# Side-chain changes in a minibinder against a fungal cyclin-dependent kinase regulatory subunit

The starting design is a 74-residue minibinder that sets two helices and their connecting loop against strands and loops of its target, the cyclin-dependent kinases regulatory subunit of Rhizopus microsporus. All structures and outcomes here are computed predictions, with no laboratory measurement behind them.

Target sequence: MERVQKQKDVLDYEDKITYSSRYFDDIYEYRHVILPLEIARWLPHHGLMTEEECRALGVSQSVGWQHYMVHAPEPHILLFRRERDFLKKYPELAEKMKEEQEAKKREKEEELIKPRERDESMTTLSESSNAKPDAFVPEKP

Starting design: MSKYEGLSKEEQAIEMLKDLKKKEVAFQKWYNELKELVAKGEKLPEGYHVNPGQKEWYVEFSKKRREKILKKLQ

Structure prediction before any mutation:
């Protein structure tokens, strides 16, 4: 039940998340992400989050941003940094990370959409009406 | 419950401005504490650092929030 309420709040309020422009020092680029209170209630107590945990709260940004410091006065302001020019310096790594992120998102979406897939895995192939009589048609739920 | 329940529009704005000031004071205290640790040569918690851009952003953010509250009195 708590997981369902969290997912509902994220879905309902992710469009209210605010994303700052970037700022820089010699080493890093930085940005802030401000969560609406309806999402912020799901923050872990006094802790840093992984990139995956941030995305589970509805944060939508390119790969490689680290939640590097808790904004103690207002913890719903998420402080992010990554190496300056990260996407330019590591385009192949960034693409790999993006592919992994999308695969995890697709996997979670499939879990929500097809709860009964296992019960039907056996039944299957018999109703292929296509003209490929010698092709194996895989069981699909 | 709404923290501002039962208040007039003007009273709500006043309470919102008081709350915003408390946040600004807390931010300045926290930021100064981090700067003092750096000035003494002490290590900050892992990953933590002082960045003037963060302060500049917070000041502008707080200014925008104040402007929104004042617009409610229009």
């Amino acid at each position: 039940m708590e997981r369902v309420q969290k997912q509902k709040d994220v879905l309902d309020y992710e469009d209210k998340i605010t994303y700052s422009s970037r700022y820089f020092d010699d080493i890093y680029e930085y940005r802030h992400v401000i969560l609406p209170l309806e999402i912020a209630r799901w923050l872990p107590h006094h802790g840093l989050m992984t990139e995956e945990e941030c995305r589970a709260l509805g944060v939508s940004q390119s790969v490689g941003w680290q939640h590097y410091m808790v904004h103690a006065p207002e913890p719903h302001i998420l402080l992010f940094r990554r190496e300056r020019d990260f996407l330019k310096k590591y385009p192949e790594l960034a693409e790999k990370m993006k592919e992994e992120q999308e695969a995890k998102k697709r996997e979670k979406e499939e879990e929500l959409i097809k709860p009964r897939e296992r019960d039907e895995s056996m039944t299957t192939l018999s109703e292929s009406s296509n003209a490929k009589p010698d092709a194996f048609v895989p069981e699909k739920p | 419950m709404s923290k501002y329940e039962g208040l007039s529009k003007e009273e709500q704005a006043i309470e919102m401005l008081k709350d915003l000031k408390k946040k600004e004071v807390a931010f300045q205290k926290w930021y100064n504490e981090l700067k003092e640790l750096v000035a003494k040569g002490e290590k900050l918690p892992e990953g933590y650092h002082v960045n003037p851009g963060q302060k500049e952003w917070y000041v502008e953010f707080s200014k925008k929030r104040r402007e929104k509250i004042l617009k409610k009195l229009q």

On binder helix 1, K23, F27 and W30 lie along the target loop spanning M69 to E74. In the binder's loop, G47, Y48, H49 and N51 meet target Y30, Y68, M69, V70 and R81. On helix 2, W57 and F61 cover a patch around target I34 and I77, while Y58 and R65 engage target E74. Each variant is built on and compared with the current lead, initially this design.

## Q28E

Binder Q28, on helix 1, has no steady contact with the target. For binding, Q28E is predicted to be beneficial, and it is carried forward.

The glutamate makes no steady contact either, but binder N51 gains hydrogen bonds to target Y23 and Y68, and binder Q54 gains a backbone hydrogen bond with Y23. Binder Y58 leaves target I77. The benefit is presumably indirect.

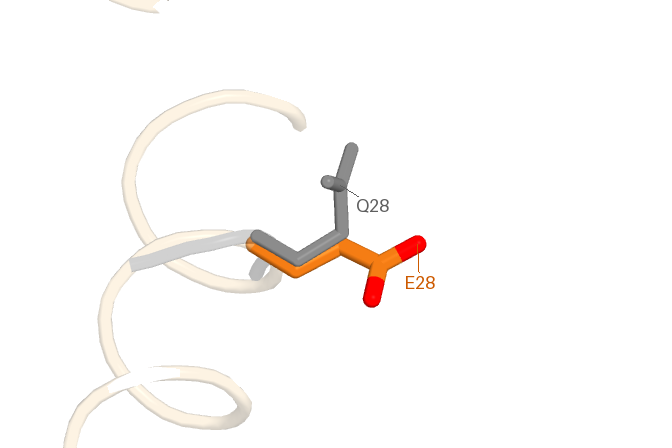
Q28E, with the old side chain gray and the new one orange; target residues, blue in close-ups, are too distant to appear here. Dashes in these pictures mark polar contacts in a single prediction; a bond that most other predictions lack is treated as absent in the text.

## Y48V

Y48, in the binder's loop, rests on target M69 and hydrogen-bonds to the backbone of target V70. Y48V is predicted to be unfavorable for binding and is not kept.

Valine still reaches M69 but has no hydroxyl to offer V70, and the binder's hydrogen bonds to target Y23 and Y68 disappear. The tyrosine may help hold the whole loop in position.

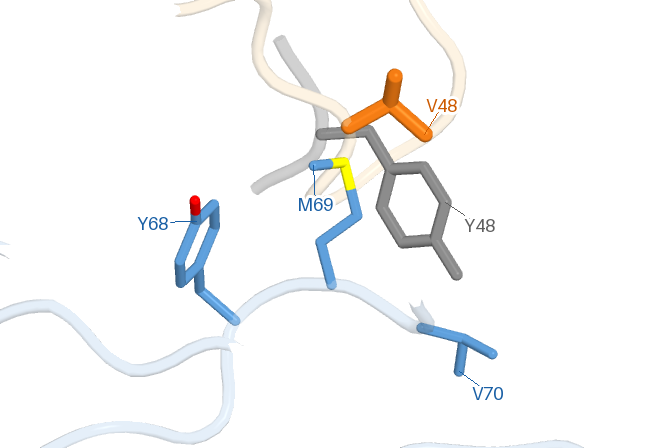
Y48V beside target Y68, M69 and V70.

## K23A/F61Y

Binder K23, on helix 1, lies against target E74, and F61, on helix 2, against target I34 and I77. Introducing K23A/F61Y decreases predicted affinity, so the current lead stands.

Both new residues keep those partners, while hydrogen bonds around binder N51 and Q54 rearrange. Removing a positive charge near E74 or placing a hydroxyl beside two isoleucines could each be costly, but the pair does not separate them.

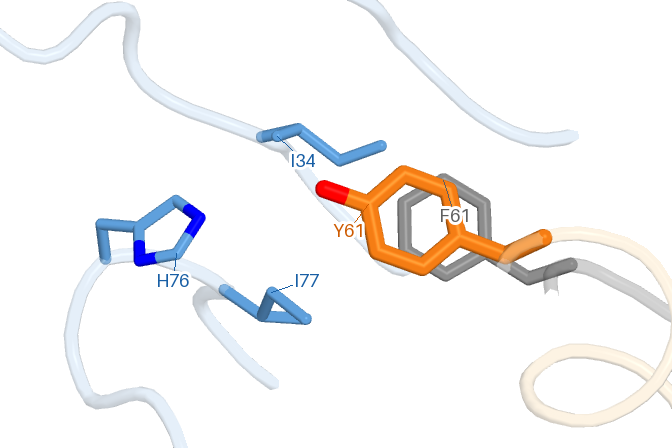
F61Y beside target I34, H76 and I77.

## E46V/Y58M

Binder loop residue E46 only grazes target Y68. Y58, on helix 2, contacts target H71 and E74 and hydrogen-bonds to the latter. The E46V/Y58M mutant is expected to bind about as well as the current lead, and is not adopted.

V46 brushes target L48, and M58 sits against target H71 and I77. New nonpolar packing may offset the lost bond to E74, although the contribution of either change is unresolved.

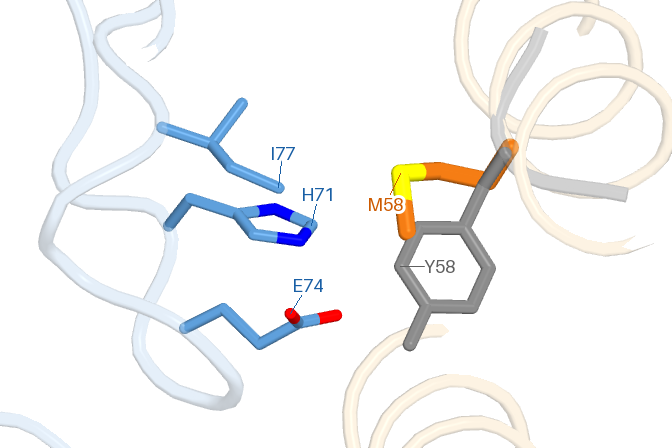
Y58M with target H71, E74 and I77.

## F61N

The ring of binder F61 covers I34 and I77 on the target's strands. When F61N is modeled, the complex is strongly destabilized, and phenylalanine stays.

Asparagine scarcely reaches I34 and loses I77. A small polar amide probably makes a poor cover for this hydrophobic patch, and a new salt bridge between binder K23 and target E74 does not compensate.

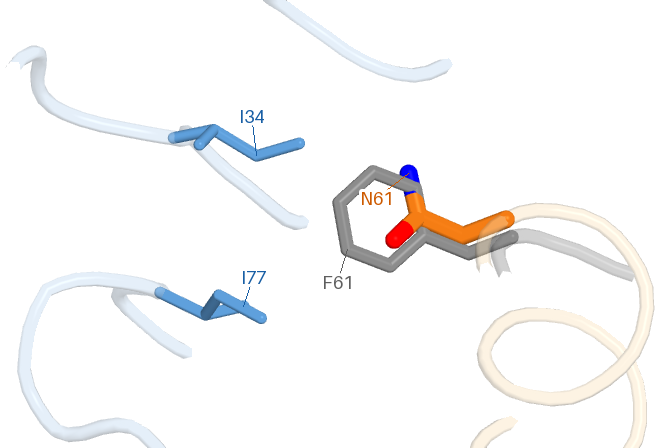
F61N with target I34 and I77.

## R65E

Binder R65, on helix 2, forms a salt bridge with target E74. With R65E on the binder, computed affinity falls far below that of the current lead, and the change is dropped.

E65 has no lasting target contact, and binder N51 trades its bonds to target Y23 and Y68 for one to D25. The likely cause of the loss is charge reversal, which turns attraction to E74 into repulsion.

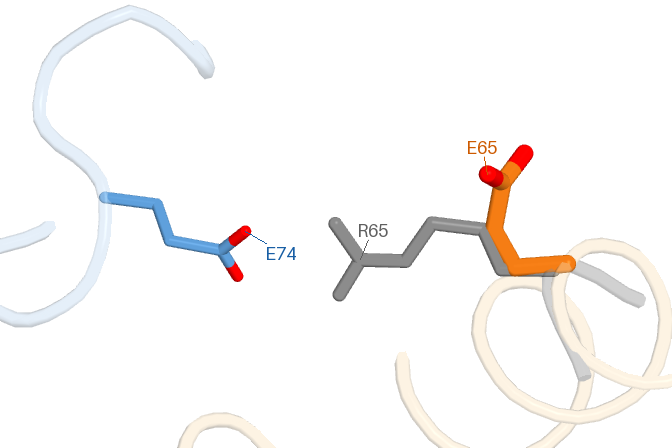
R65E near target E74.

## W30L/N51Q

Binder W30, on helix 1, nestles against target M69, H71, A72 and P73. Loop residue N51 touches target Y30 and hydrogen-bonds to target Y23 and Y68. For binding, W30L/N51Q is predicted to be very harmful, and neither change is kept.

The binder can no longer be placed reliably, so its new contacts are unknown. Leucine lacks the indole's broad surface and glutamine moves the amide outward, and either could contribute.

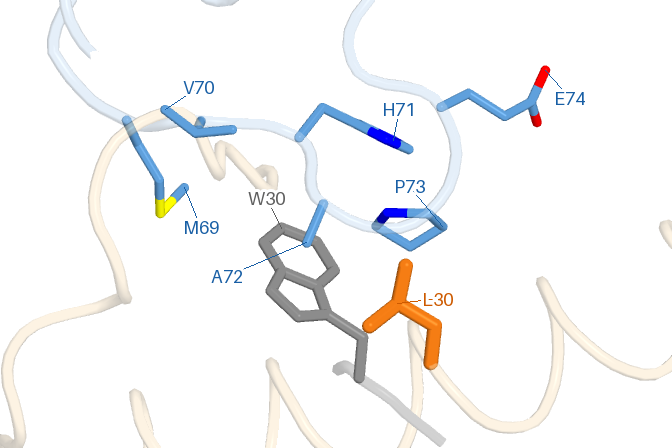
W30L, with the variant laid onto the earlier design's pose, beside target M69 through E74.

## W30H

This change alters only binder W30, which spans target M69 and H71 to P73. W30H is predicted to be highly unfavorable for binding and is discarded.

Again no dependable binding arrangement emerges. Histidine is aromatic but smaller and more polar, which suggests that this target loop needs the large nonpolar face of tryptophan.

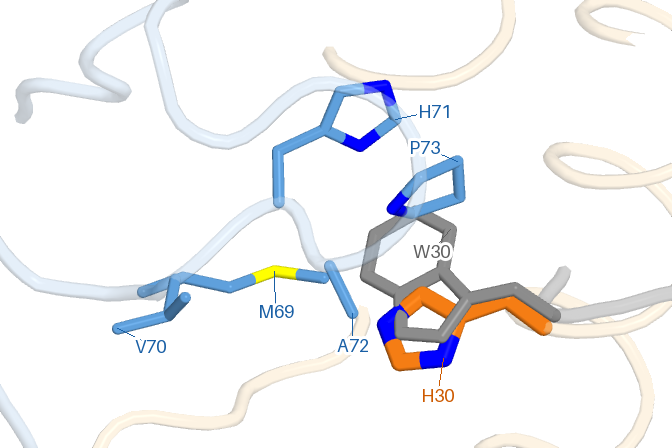
W30H with target M69, V70, H71, A72 and P73.

## F27T/H49R

Binder F27, on helix 1, leans on target H71 and P73. Loop residue H49 hydrogen-bonds to target Y30 and R81 and lies against target Y30 and Y68. Introducing F27T/H49R leaves predicted affinity about the same, and the current lead is retained.

T27 keeps both partners, and binder A26 settles onto P73. R49 still bonds to Y30, and now contacts target Y28 and forms a salt bridge with target D25, while binder N51 and Q54 lose hydrogen bonds. Both positions may be tolerant, or gains and losses may cancel.

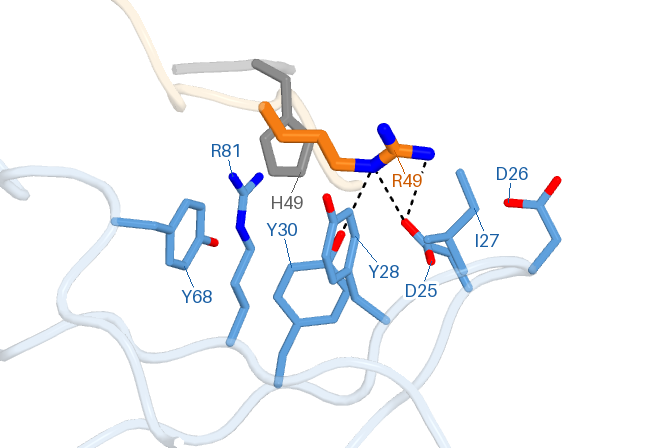
H49R among target residues including D25, Y28, Y30, Y68 and R81.

## F61I

In the current lead, binder F61 bridges target I34 and I77. The F61I mutant is expected to bind far less avidly and is set aside.

Isoleucine contacts target H32 and I34, and the binder shifts. Its W57 picks up target Y23 and L79, but its Y48 and H49 lose their hydrogen bonds to target V70 and Y30, respectively. Hydrophobicity alone seems insufficient here, and the reach and flat shape of phenylalanine probably help seat the binder.

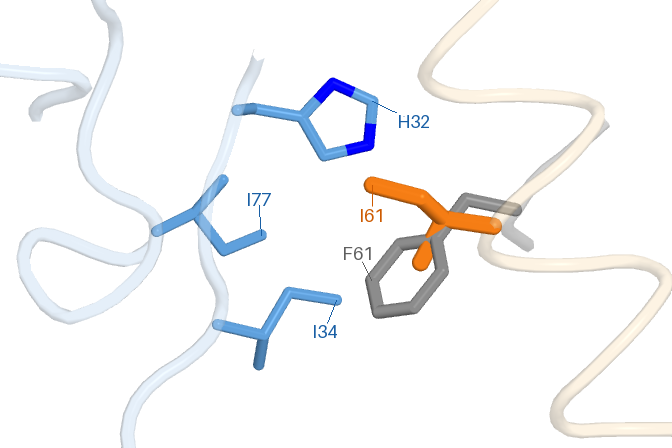
F61I beside target H32, I34 and I77.

## K35L/L37A

Binder K35 and L37 lie on helix 1, neither in steady contact with the target. When K35L/L37A is modeled, the complex is stabilized, and both changes join Q28E in the current lead.

Neither new residue engages the target. Binder Y58 regains target I77, and binder Q54 replaces N51 in bonding to target Y68, while some nearby contacts lapse. Leucine and alanine both suit helices, so an effect on the binder's fold is plausible, but neither change can be credited alone.

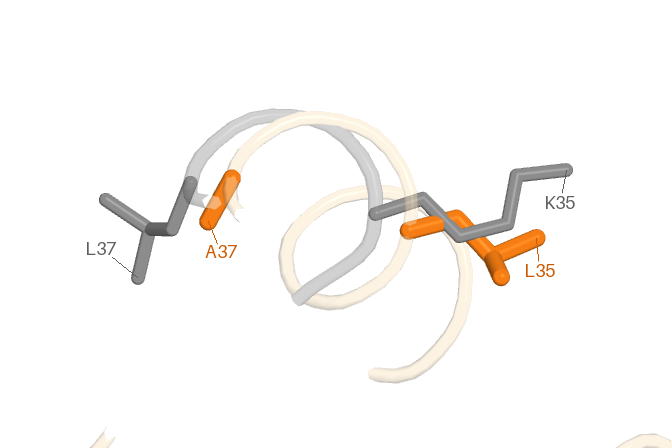
K35L/L37A, with no target residue near enough to be drawn.

## A26I/W57I

Binder A26, on helix 1, just reaches target P73. W57, on helix 2, spreads over target S20, H32, I34 and I77. With A26I/W57I on the binder, predicted affinity drops sharply relative to the current lead, and the pair is rejected.

The binder's position on the target becomes uncertain. Isoleucine may be too small to replace the indole at position 57, too bulky at position 26, or both.

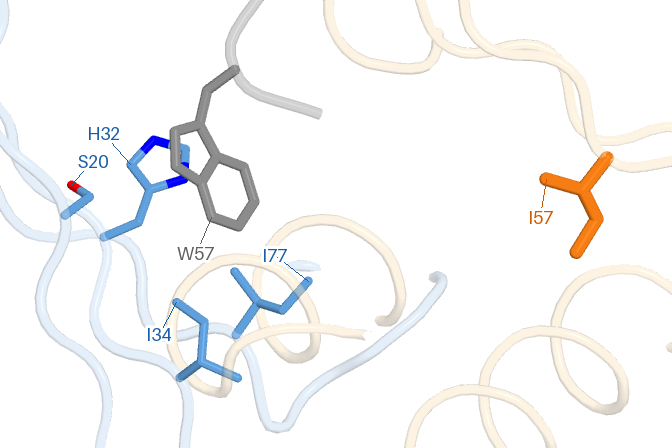
W57I, with the variant laid onto the earlier design's pose, beside target S20, H32, I34 and I77.

## A13V

Binder A13, on helix 1, has no regular partner on the target. For binding, A13V is predicted to be harmful, and alanine is retained.

Valine also stays off the target. Binder H49 regains target Y68 and binder Y58 loses target I77, which does not clearly explain the result. A beta-branched side chain may fit the helix less well.

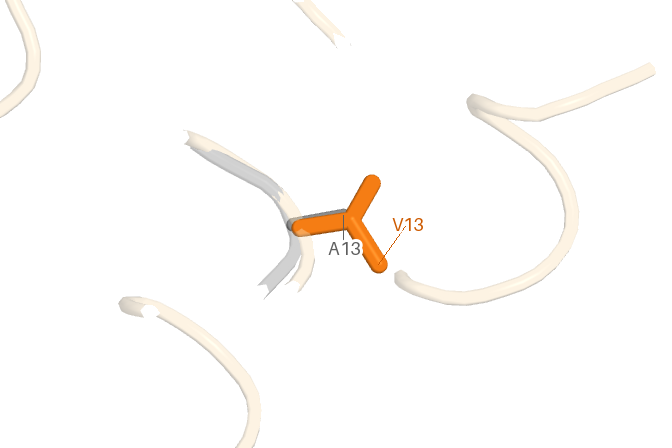
A13V, with no target residue within drawing range.

## A26F

The methyl group of binder A26 makes only glancing contact with target P73. A26F is predicted to be strongly unfavorable for binding and is not carried forward.

Phenylalanine adds packing against target A72 and P73, while binder Y58 loses target I77 and several polar contacts rearrange. The ring may crowd the target loop and disturb the fit nearby, outweighing its added contact.

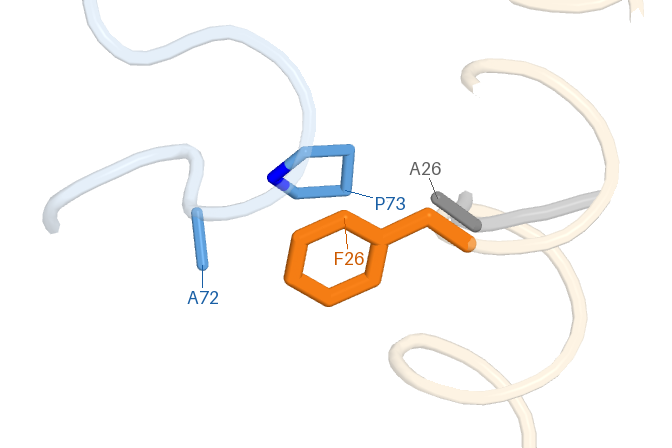
A26F beside target A72 and P73.

## Y48W

Binder Y48 offers its ring to target M69 and its hydroxyl to the backbone of target V70. Introducing Y48W greatly decreases predicted affinity, so tyrosine stays.

Tryptophan keeps M69 but loses the V70 bond, and binder H49 no longer rests on target Y30. Since both a smaller and a larger nonpolar residue fall short, the position of the hydroxyl probably matters more than bulk.

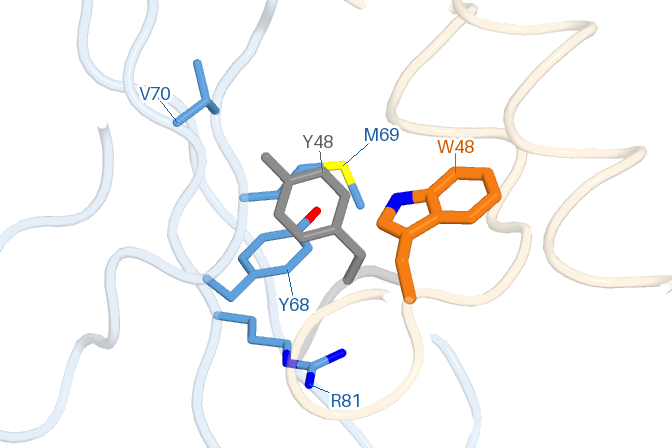
Y48W with target Y68, M69, V70 and R81.

## E28V

Binder E28, introduced earlier on helix 1, makes no sustained target contact. The E28V mutant is expected to bind much less avidly than the current lead, and glutamate is kept.

No reliable placement is obtained, so contacts cannot explain the loss. The order of glutamate, then glutamine, then valine would fit a site that prefers a polar, helix-friendly residue and benefits from negative charge.

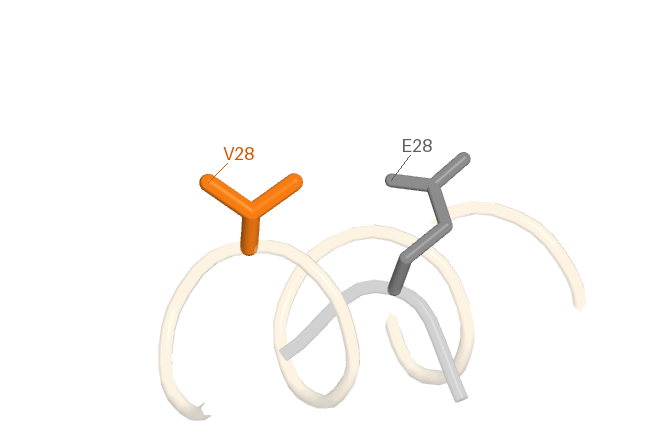
E28V, with the variant laid onto the earlier design's pose and no target residue close enough to show.

## G47E/Y48M

Binder G47 hydrogen-bonds through its backbone to target R81, and neighboring Y48 engages target M69 and V70. When G47E/Y48M is modeled, the complex is greatly destabilized, and the current lead stands.

E47 only skims target L48 and Y68, M48 keeps M69, and both hydrogen bonds are gone. Glycine may allow a backbone shape that glutamate resists, and methionine lacks the hydroxyl, but their shares of the loss are unknown.

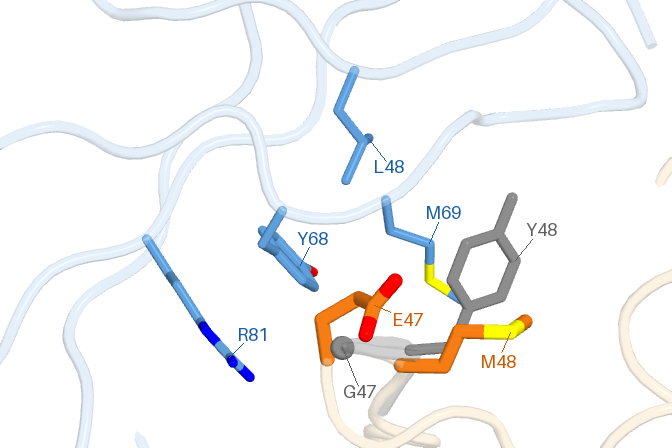
G47E/Y48M, with the old binder laid onto the new pose, beside target L48, Y68, M69 and R81.

## Q28E/K35L/L37A and the target's preferences

The best design overall carries Q28E/K35L/L37A. Its interface is modeled with confidence, and it is predicted to bind far better than the starting design, although none of the changed residues steadily touches the target.

Final design: MSKYEGLSKEEQAIEMLKDLKKKEVAFEKWYNELLEAVAKGEKLPEGYHVNPGQKEWYVEFSKKRREKILKKLQ

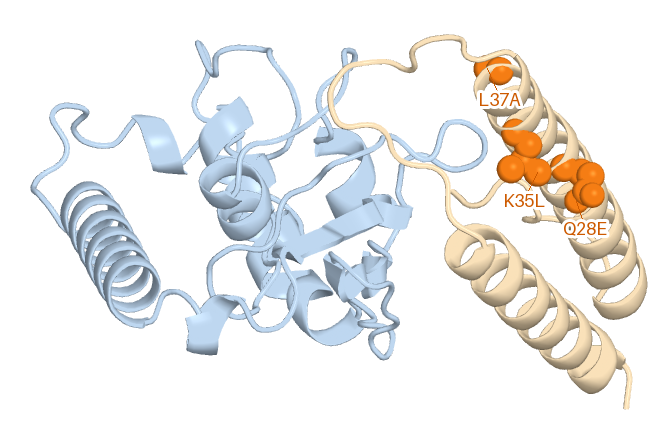
The whole final complex, with the target pale blue, the binder pale orange and the Q28E/K35L/L37A side chains as orange spheres.

The predictions favor large aromatic faces on two target surfaces: binder W30 on the loop from M69 to P73, and binder F61 on strand residues I34 and I77. Binder W57 shares the latter patch and probably matters too, though it is changed only in a pair. They also favor tyrosine at binder position 48, bonded to the target V70 backbone, and a positive charge at position 65 opposite target E74. Binder K23 and G47 are reasonable to retain, while paired changes suggest some latitude at positions 27, 46, 49 and 58.

The predictions disfavor smaller or more polar replacements for binder W30 and F61, loss of the Y48 hydroxyl, an acid facing target E74, and a bulky ring at binder position 26. Away from the interface, they favor helix-friendly residues on helix 1, namely E28 and the pair L35 and A37, and argue against valine at positions 13 and 28.